# A minibinder against a Malassezia Cx9C protein

The starting design was an 80-residue minibinder modelled against the mitochondrial Cx9C motif-containing protein 4 from Malassezia.

Target sequence: MAVDPANPCQPHACDIQACIQRNQFQQERCEHLVKKLYACCAAFYEKHGRDTECVSCPKPEAVDRKRAAWGDSH

Starting binder sequence: SITFLKELPMPGPSDRMRIFQLGKRPVLVALMSDPGDEEAMVFIDLVLPSGKLVAKAALFLSKKDVTNDTLVDLIRKYVQ

Backbone model:
Amino acid sequence: MAVDPANPCQPHACDIQACIQRNQFQQERCEHLVKKLYACCAAFYEKHGRDTECVSCPKPEAVDRKRAAWGDSH
Amino acid sequence: SITFLKELPMPGPSDRMRIFQLGKRPVLVALMSDPGDEEAMVFIDLVLPSGKLVAKAALFLSKKDVTNDTLVDLIRKYVQ
């Protein structure tokens, strides 16, 4: 899958796709990669603005909510 | 021509697999999310004659937009 320079987090999405393929589509085995994608997406929105679209990222509000939930899971 | 064939459940409670036919080849669309999420991660894979999967797209889509018409458009855009 070719990397689109306008989607800097696309490599993280590709990593998730590869992981689920080799793990029989068991999302939980790939959770660490999902977290890396969300971290990349948070940085993307911080750098480029929350109004910027990125197909490899959920909306900014979803990124905030999920990362807060992961931080609270300790 | 792109034709919807079936939808199968996956291990995750909110996860589904929709299978499409693109000419002679199957296309797998994995729809993955957690309960309560408003968006799903959409993974599109082309199935080769060998049975191997070739990744064609990985993106987020609002669950309200996860329709077969939208997925056909995405397959047309990323697989062809």

The binder laid its strands across the target's helices and adjoining loops. On strand 4, Phe43 rested against the target's helical Ile16, Gln17 and Ile20, while Asp45 hydrogen-bonded to Gln17 and Gln21. Target Gln17 also bonded to the binder's backbone at Ile44 and Ala57. Nearby, binder Met10, Met17, Ala30 and Leu53 gathered around Phe25 in a target loop. On strand 5, Phe60 lay among target Leu37, Tyr38 and the loop from Val55 to Pro58, and the binder's loop residues Asp34 and Asp37 formed salt bridges with target Lys66.

All structures and changes in binding described here were computed by a model, and none was measured. Each trial altered the incumbent, meaning the best design up to that point.

## A distant loop and the site beside target Pro58

In trial 1, K24D was predicted to be neutral and was not kept. Neither lysine nor aspartate at this binder loop position made a lasting contact with the target, which probably explained why reversing the charge mattered so little.

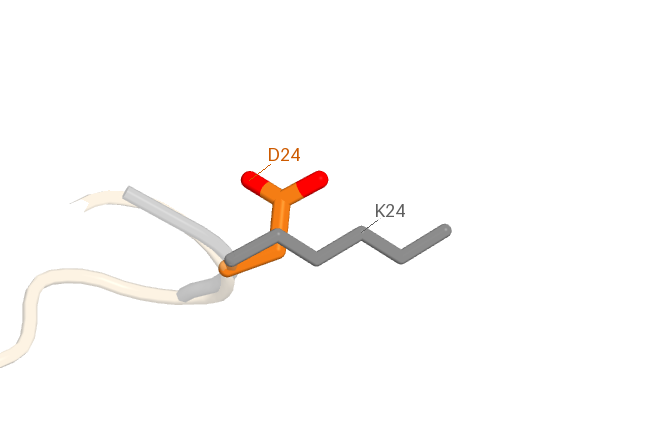
Binder mutation K24D, with no target residue near enough to draw; close-ups show the old side chain in gray, the new one in orange and target residues in blue. The close-ups each come from a single predicted structure, whose polar contacts are dashed; the description keeps to bonds found in a majority of the models.

Trial 2, F60L, left the design less likely to bind, by the model. On strand 5, Phe60 had contacted target Leu37, Tyr38, Ser56, Cys57 and Pro58, with a backbone hydrogen bond to Val55. Leucine retained only the stretch from Ser56 to Pro58. Although binder Met41 gained contact with target Val34, the aromatic ring seemed better able to span the space between helix and loop.

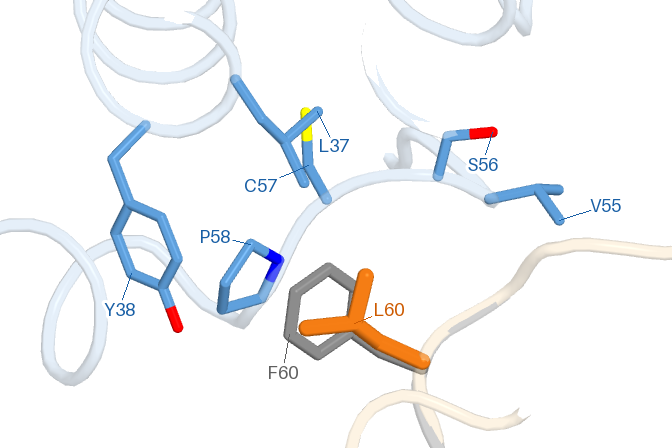
F60L beside target Leu37, Tyr38 and Val55 through Pro58.

Trial 3 combined D45L with F60V and was predicted to be strongly deleterious. On strand 4, Leu45 exchanged the aspartate's hydrogen bonds for packing against target Gln17, Gln21 and Phe25. Val60 reached only target Cys57 and Pro58, and binder Glu39 lost its hold on target Pro58 and Lys59. Further shrinkage at position 60 was a plausible cause, but its effect could not be separated from that of D45L.

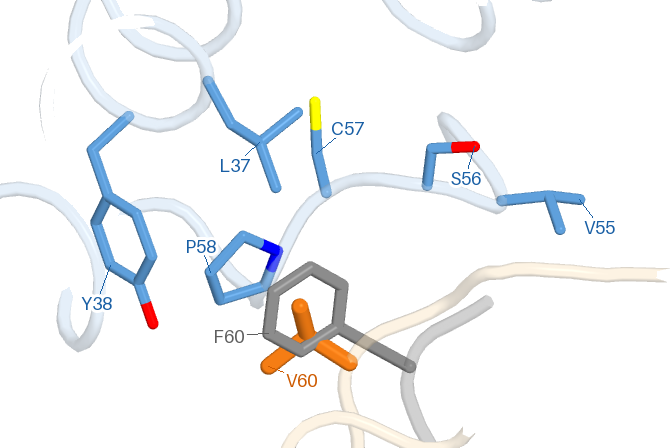
F60V with target Leu37, Tyr38 and Val55 through Pro58.

## The helix bearing target Gln17 and its flanking loops

The I44T mutation of trial 4 made binding far less likely, by the model. The backbone hydrogen bond from this strand 4 position to target Gln17 disappeared, as did the bonds from binder Asp45 to target Gln17 and Gln21 and the contact of binder Ala30 with target Phe25. Since Ile44 had met the target through its backbone, its hydrophobic side chain may have served to hold the strand in place.

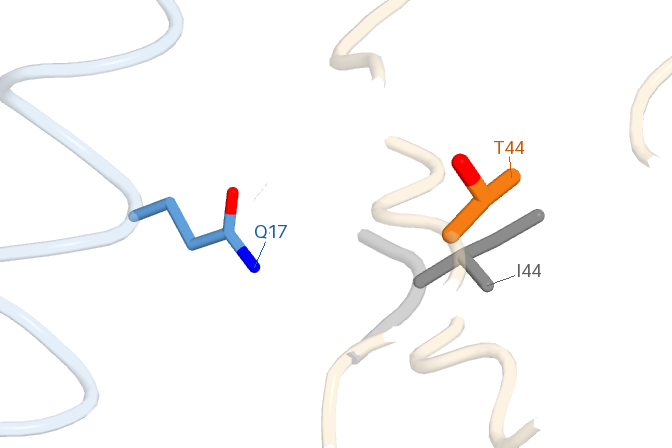
I44T shown with target Gln17.

In trial 5, A55E was predicted to be beneficial, and the mutant replaced the starting design as the incumbent. Ala55 on strand 5 had touched target Gln17, and glutamate extended to Ala18 as well. A larger, polar side chain may have suited this partly polar helix surface, although the contacts alone did not establish the reason.

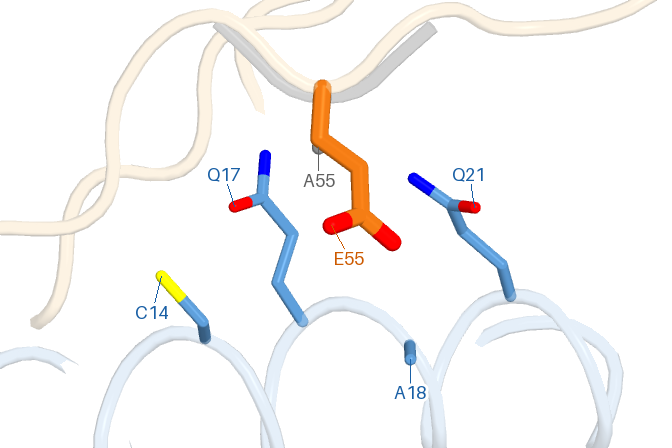
A55E beside target Cys14, Gln17, Ala18 and Gln21.

M10Y and E39Q, paired in trial 6, were predicted to be strongly deleterious. In a binder loop, Tyr10 only grazed target Phe25, against which methionine had packed. On strand 4, Gln39 kept the hydrogen bond to the backbone of target Lys59 but lost the packing against Pro58 and Lys59. Contacts with target Ile20, Gln26 and Gln27 were also lost, and new ones from binder Leu28 and Met41 apparently did not compensate. Neither mutation could be blamed individually.

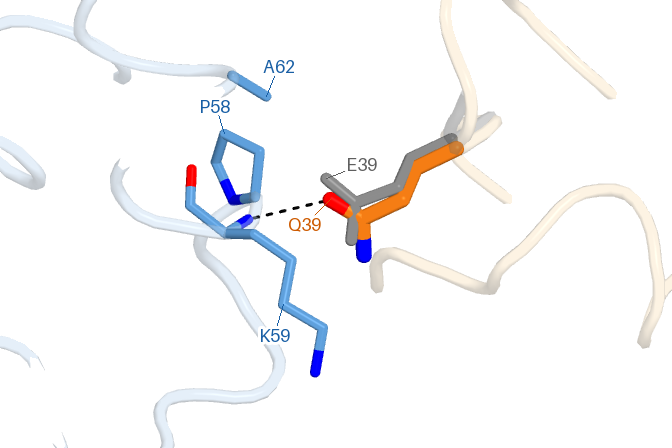
E39Q with target Pro58, Lys59 and Ala62.

Trial 7 introduced L22K and D45W, giving a design more likely to bind, by the model, and both joined A55E in the incumbent. Position 22 on strand 2 had no stable contact with the target before or after. Trp45 gave up the aspartate's hydrogen bond to target Gln17 but still bonded to Gln21, and it spread over Gln17, Ile20, Gln21 and Phe25, while binder Ala30 lost touch with Phe25. An indole offers a broad nonpolar face together with a hydrogen-bond donor, which plausibly suited this mixed surface, though D45W was never tested alone.

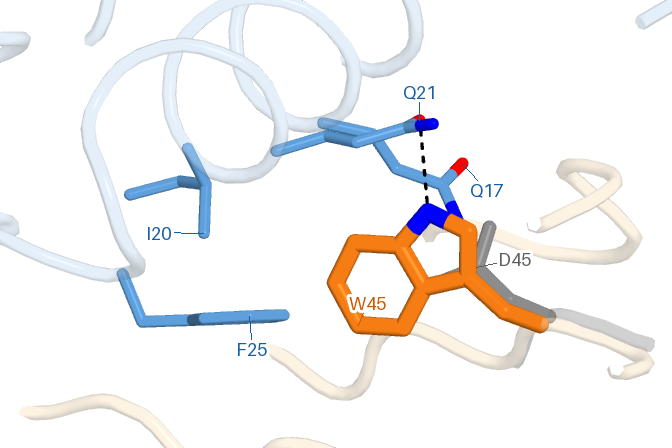
D45W among target Gln17, Ile20, Gln21 and Phe25.

For A57F, in trial 8, the prediction was deleterious. Ala57 on strand 5 had hydrogen-bonded through its backbone to target Gln17, whereas phenylalanine merely brushed Gln10 and Gln17. Binder Ala58 also lost contact with Gln17, although binder Ser33 gained a backbone bond to target Gln27. The bulky ring may have kept the strand from lying close to the helix.

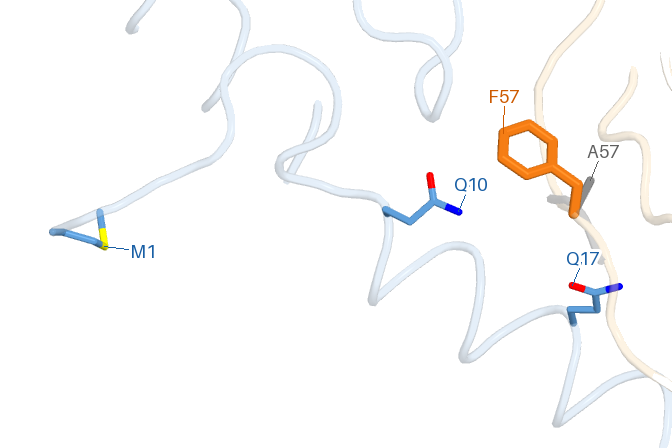
A57F with target Met1, Gln10 and Gln17.

Trial 9 tested E55R, which was predicted to be neutral, so Glu55 stayed. Arginine lay against target Gln17 and Ala18 just as glutamate had. Tolerance of the opposite charge suggested that the earlier gain at this position had not depended on a negative side chain.

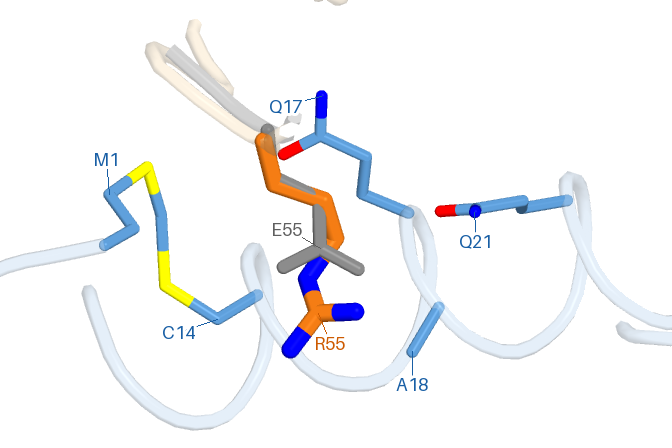
E55R beside target Met1, Cys14, Gln17, Ala18 and Gln21.

With S33F and K56D, the design in trial 10 was less likely to bind, by the model. The binder's loop residue Ser33 had lightly touched target Gln27, and phenylalanine found no stable partner. On strand 5, Lys56 had skimmed target Met1 and Gln17, while aspartate skimmed only Gln17. Binder Met41 also parted from target Ile16. These small changes did not reveal which mutation was responsible.

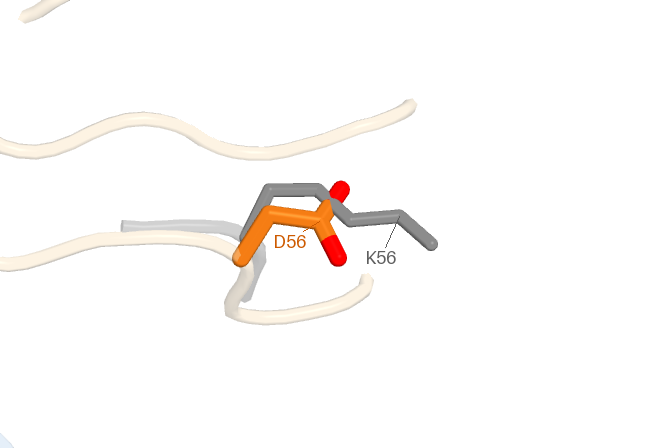
K56D, with no target residue close enough to be shown.

In trial 11, F43H was predicted to be deleterious. In the incumbent, Phe43 on strand 4 rested against target Ile16 and Gln17. Histidine kept those neighbours and added Ile20, while binder Met41 gained target Ala13 and binder Asp15 lost its hydrogen bond to target Gln27. The more polar ring was probably a poorer match for the isoleucines, even though it remained in contact with them.

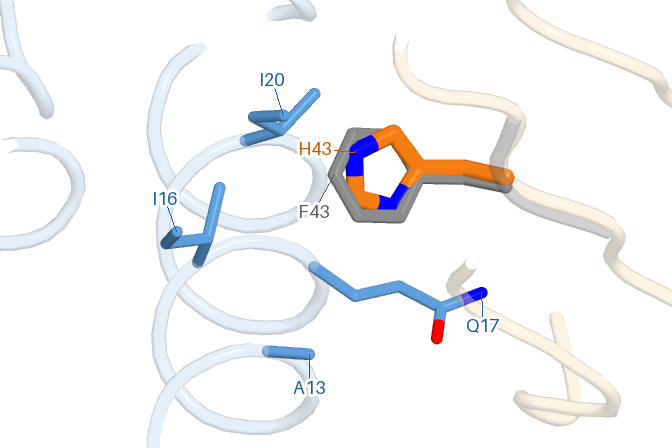
F43H with target Ala13, Ile16, Gln17 and Ile20.

Trial 12, E55D, left binding about as likely as before, by the model, and the incumbent stood. The shorter aspartate still met target Gln17 but no longer reached Ala18. That contact therefore seemed dispensable, and was an unlikely explanation for the advantage of glutamate over alanine.

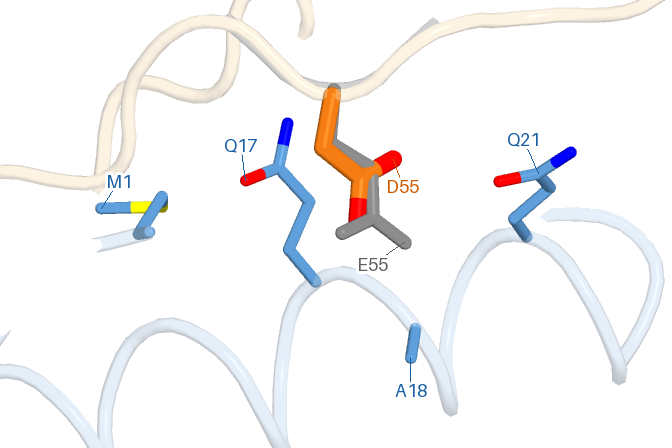
E55D beside target Met1, Gln17, Ala18 and Gln21.

The strand 5 mutations L53F and K56I were together predicted to be deleterious in trial 13. Phe53 contacted target Gln21 as leucine had, and Ile56 kept the lysine's marginal approach to target Met1 and Gln17. Binder Ala58 lost its contact with Gln17, but the interface otherwise offered little explanation.

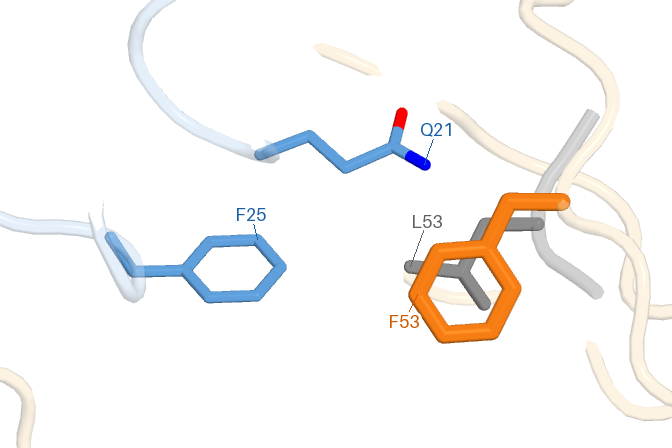
L53F with target Gln21 and Phe25.

Trial 14 joined K56Y to A57K and made binding much less likely, by the model. Tyr56 only grazed target Gln17, Lys57 preserved the backbone hydrogen bond to it, and binder Ala58 again drew away from it. The result was consistent with a poor fit for large side chains at position 57, but the mutations were not separated, and the contacts did not account for so large a loss.

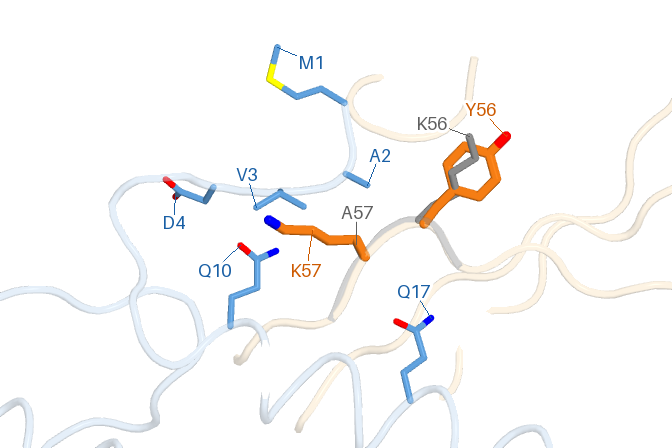
K56Y and A57K with target Met1 through Asp4, Gln10 and Gln17.

## Around target Ile20 and Phe25, and along strand 5

In trial 15, A30F was predicted to be beneficial and was carried into the incumbent. Ala30 on strand 3 had by then no lasting contact with the target, whereas phenylalanine reached Ile20 and Phe25. The ring probably filled a hydrophobic space between the target's helix and loop. Elsewhere, binder Ser33 gained a backbone hydrogen bond to target Gln27 and binder Met41 met target Leu37, while binder Pro11 lost contact with Phe25.

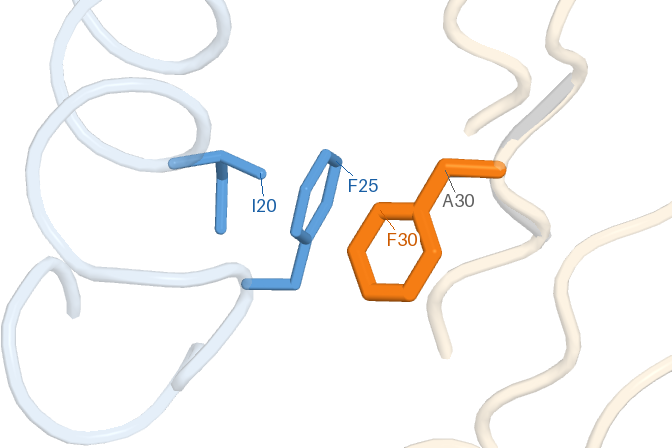
A30F beside target Ile20 and Phe25.

F30M and L59I, in trial 16, produced a design less likely to bind, by the model. Met30 touched target Ile20 and Gln27 but not Phe25, while Ile59 on strand 5 kept the leucine's contact with target Val55. Binder Phe43 and Leu53 gained contacts as Pro11, Met32 and Ser33 lost them. Removal of the aromatic pairing with Phe25 was a reasonable explanation, although the branching of Ile59 could also have contributed.

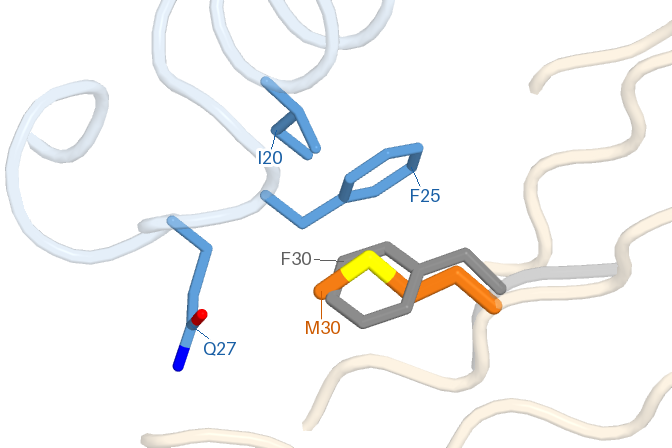
F30M with target Ile20, Phe25 and Gln27.

The A57G mutation of trial 17 was predicted to be neutral and was not adopted. Glycine maintained the backbone hydrogen bond to target Gln17, an interaction that needs no side chain. Binder Ala58 lost contact with Gln17 here too, so that loss alone was unlikely to explain trials 8, 13 and 14.

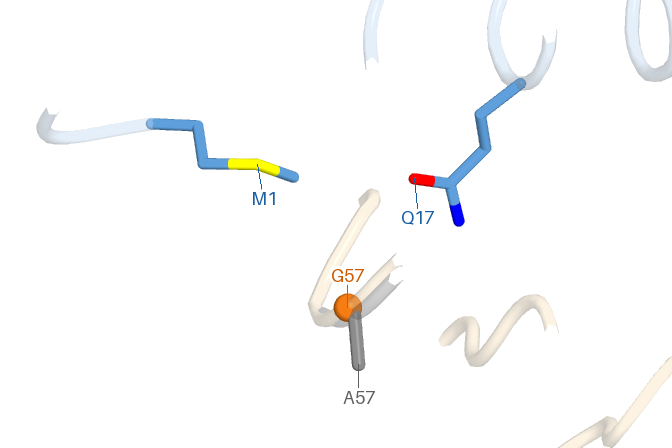
A57G beside target Met1 and Gln17.

In trial 18, M17L made no appreciable difference to predicted binding, and Met17 was retained. Leucine on strand 2 lay against target Phe25 as methionine had, suggesting that either medium-sized hydrophobic side chain could serve there.

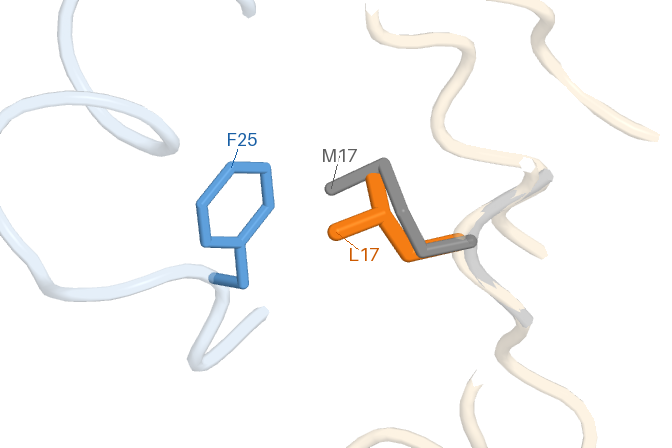
M17L shown with target Phe25.

## The interface as a whole

The best design was the incumbent from trial 15, carrying L22K, A30F, D45W and A55E. By the model, it was far more likely to bind than the starting design, and its interface was predicted with confidence.

Final binder sequence: SITFLKELPMPGPSDRMRIFQKGKRPVLVFLMSDPGDEEAMVFIWLVLPSGKLVEKAALFLSKKDVTNDTLVDLIRKYVQ

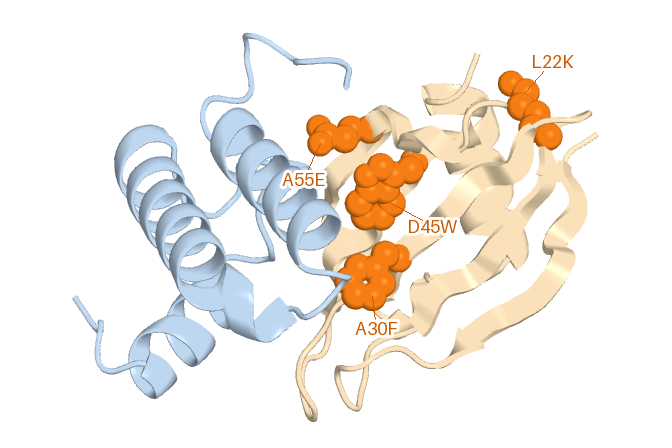
The final complex, with the target in pale blue, the binder in pale orange and side chains that differ from the start as orange spheres.

The predictions favored aromatic side chains over the target's hydrophobic patches: binder Phe60 between target Leu37, Tyr38 and the Pro58 loop, binder Phe43 against target Ile16, and binder Phe30 against target Ile20 and Phe25. Binder Trp45, favored in company with Lys22, covered target Ile20 and Phe25 while hydrogen-bonding to Gln21. Methionine or leucine served at binder position 17.

They also favored keeping the backbone hydrogen bonds from binder positions 44 and 57 to target Gln17, with isoleucine at 44 and a small residue at 57. Position 55 accepted glutamate, aspartate or arginine about equally. The salt bridges from binder Asp34 and Asp37 to target Lys66 were present in the final model, with Asp37 also reaching Arg65, but their importance went untested.

The changes to avoid, by the model, were a smaller aliphatic residue at binder position 60, a more polar one at 43 or 44, and a bulky one at 57. Every design altered at Lys56 also fared worse, though always with a second mutation, so keeping that lysine was the cautious choice.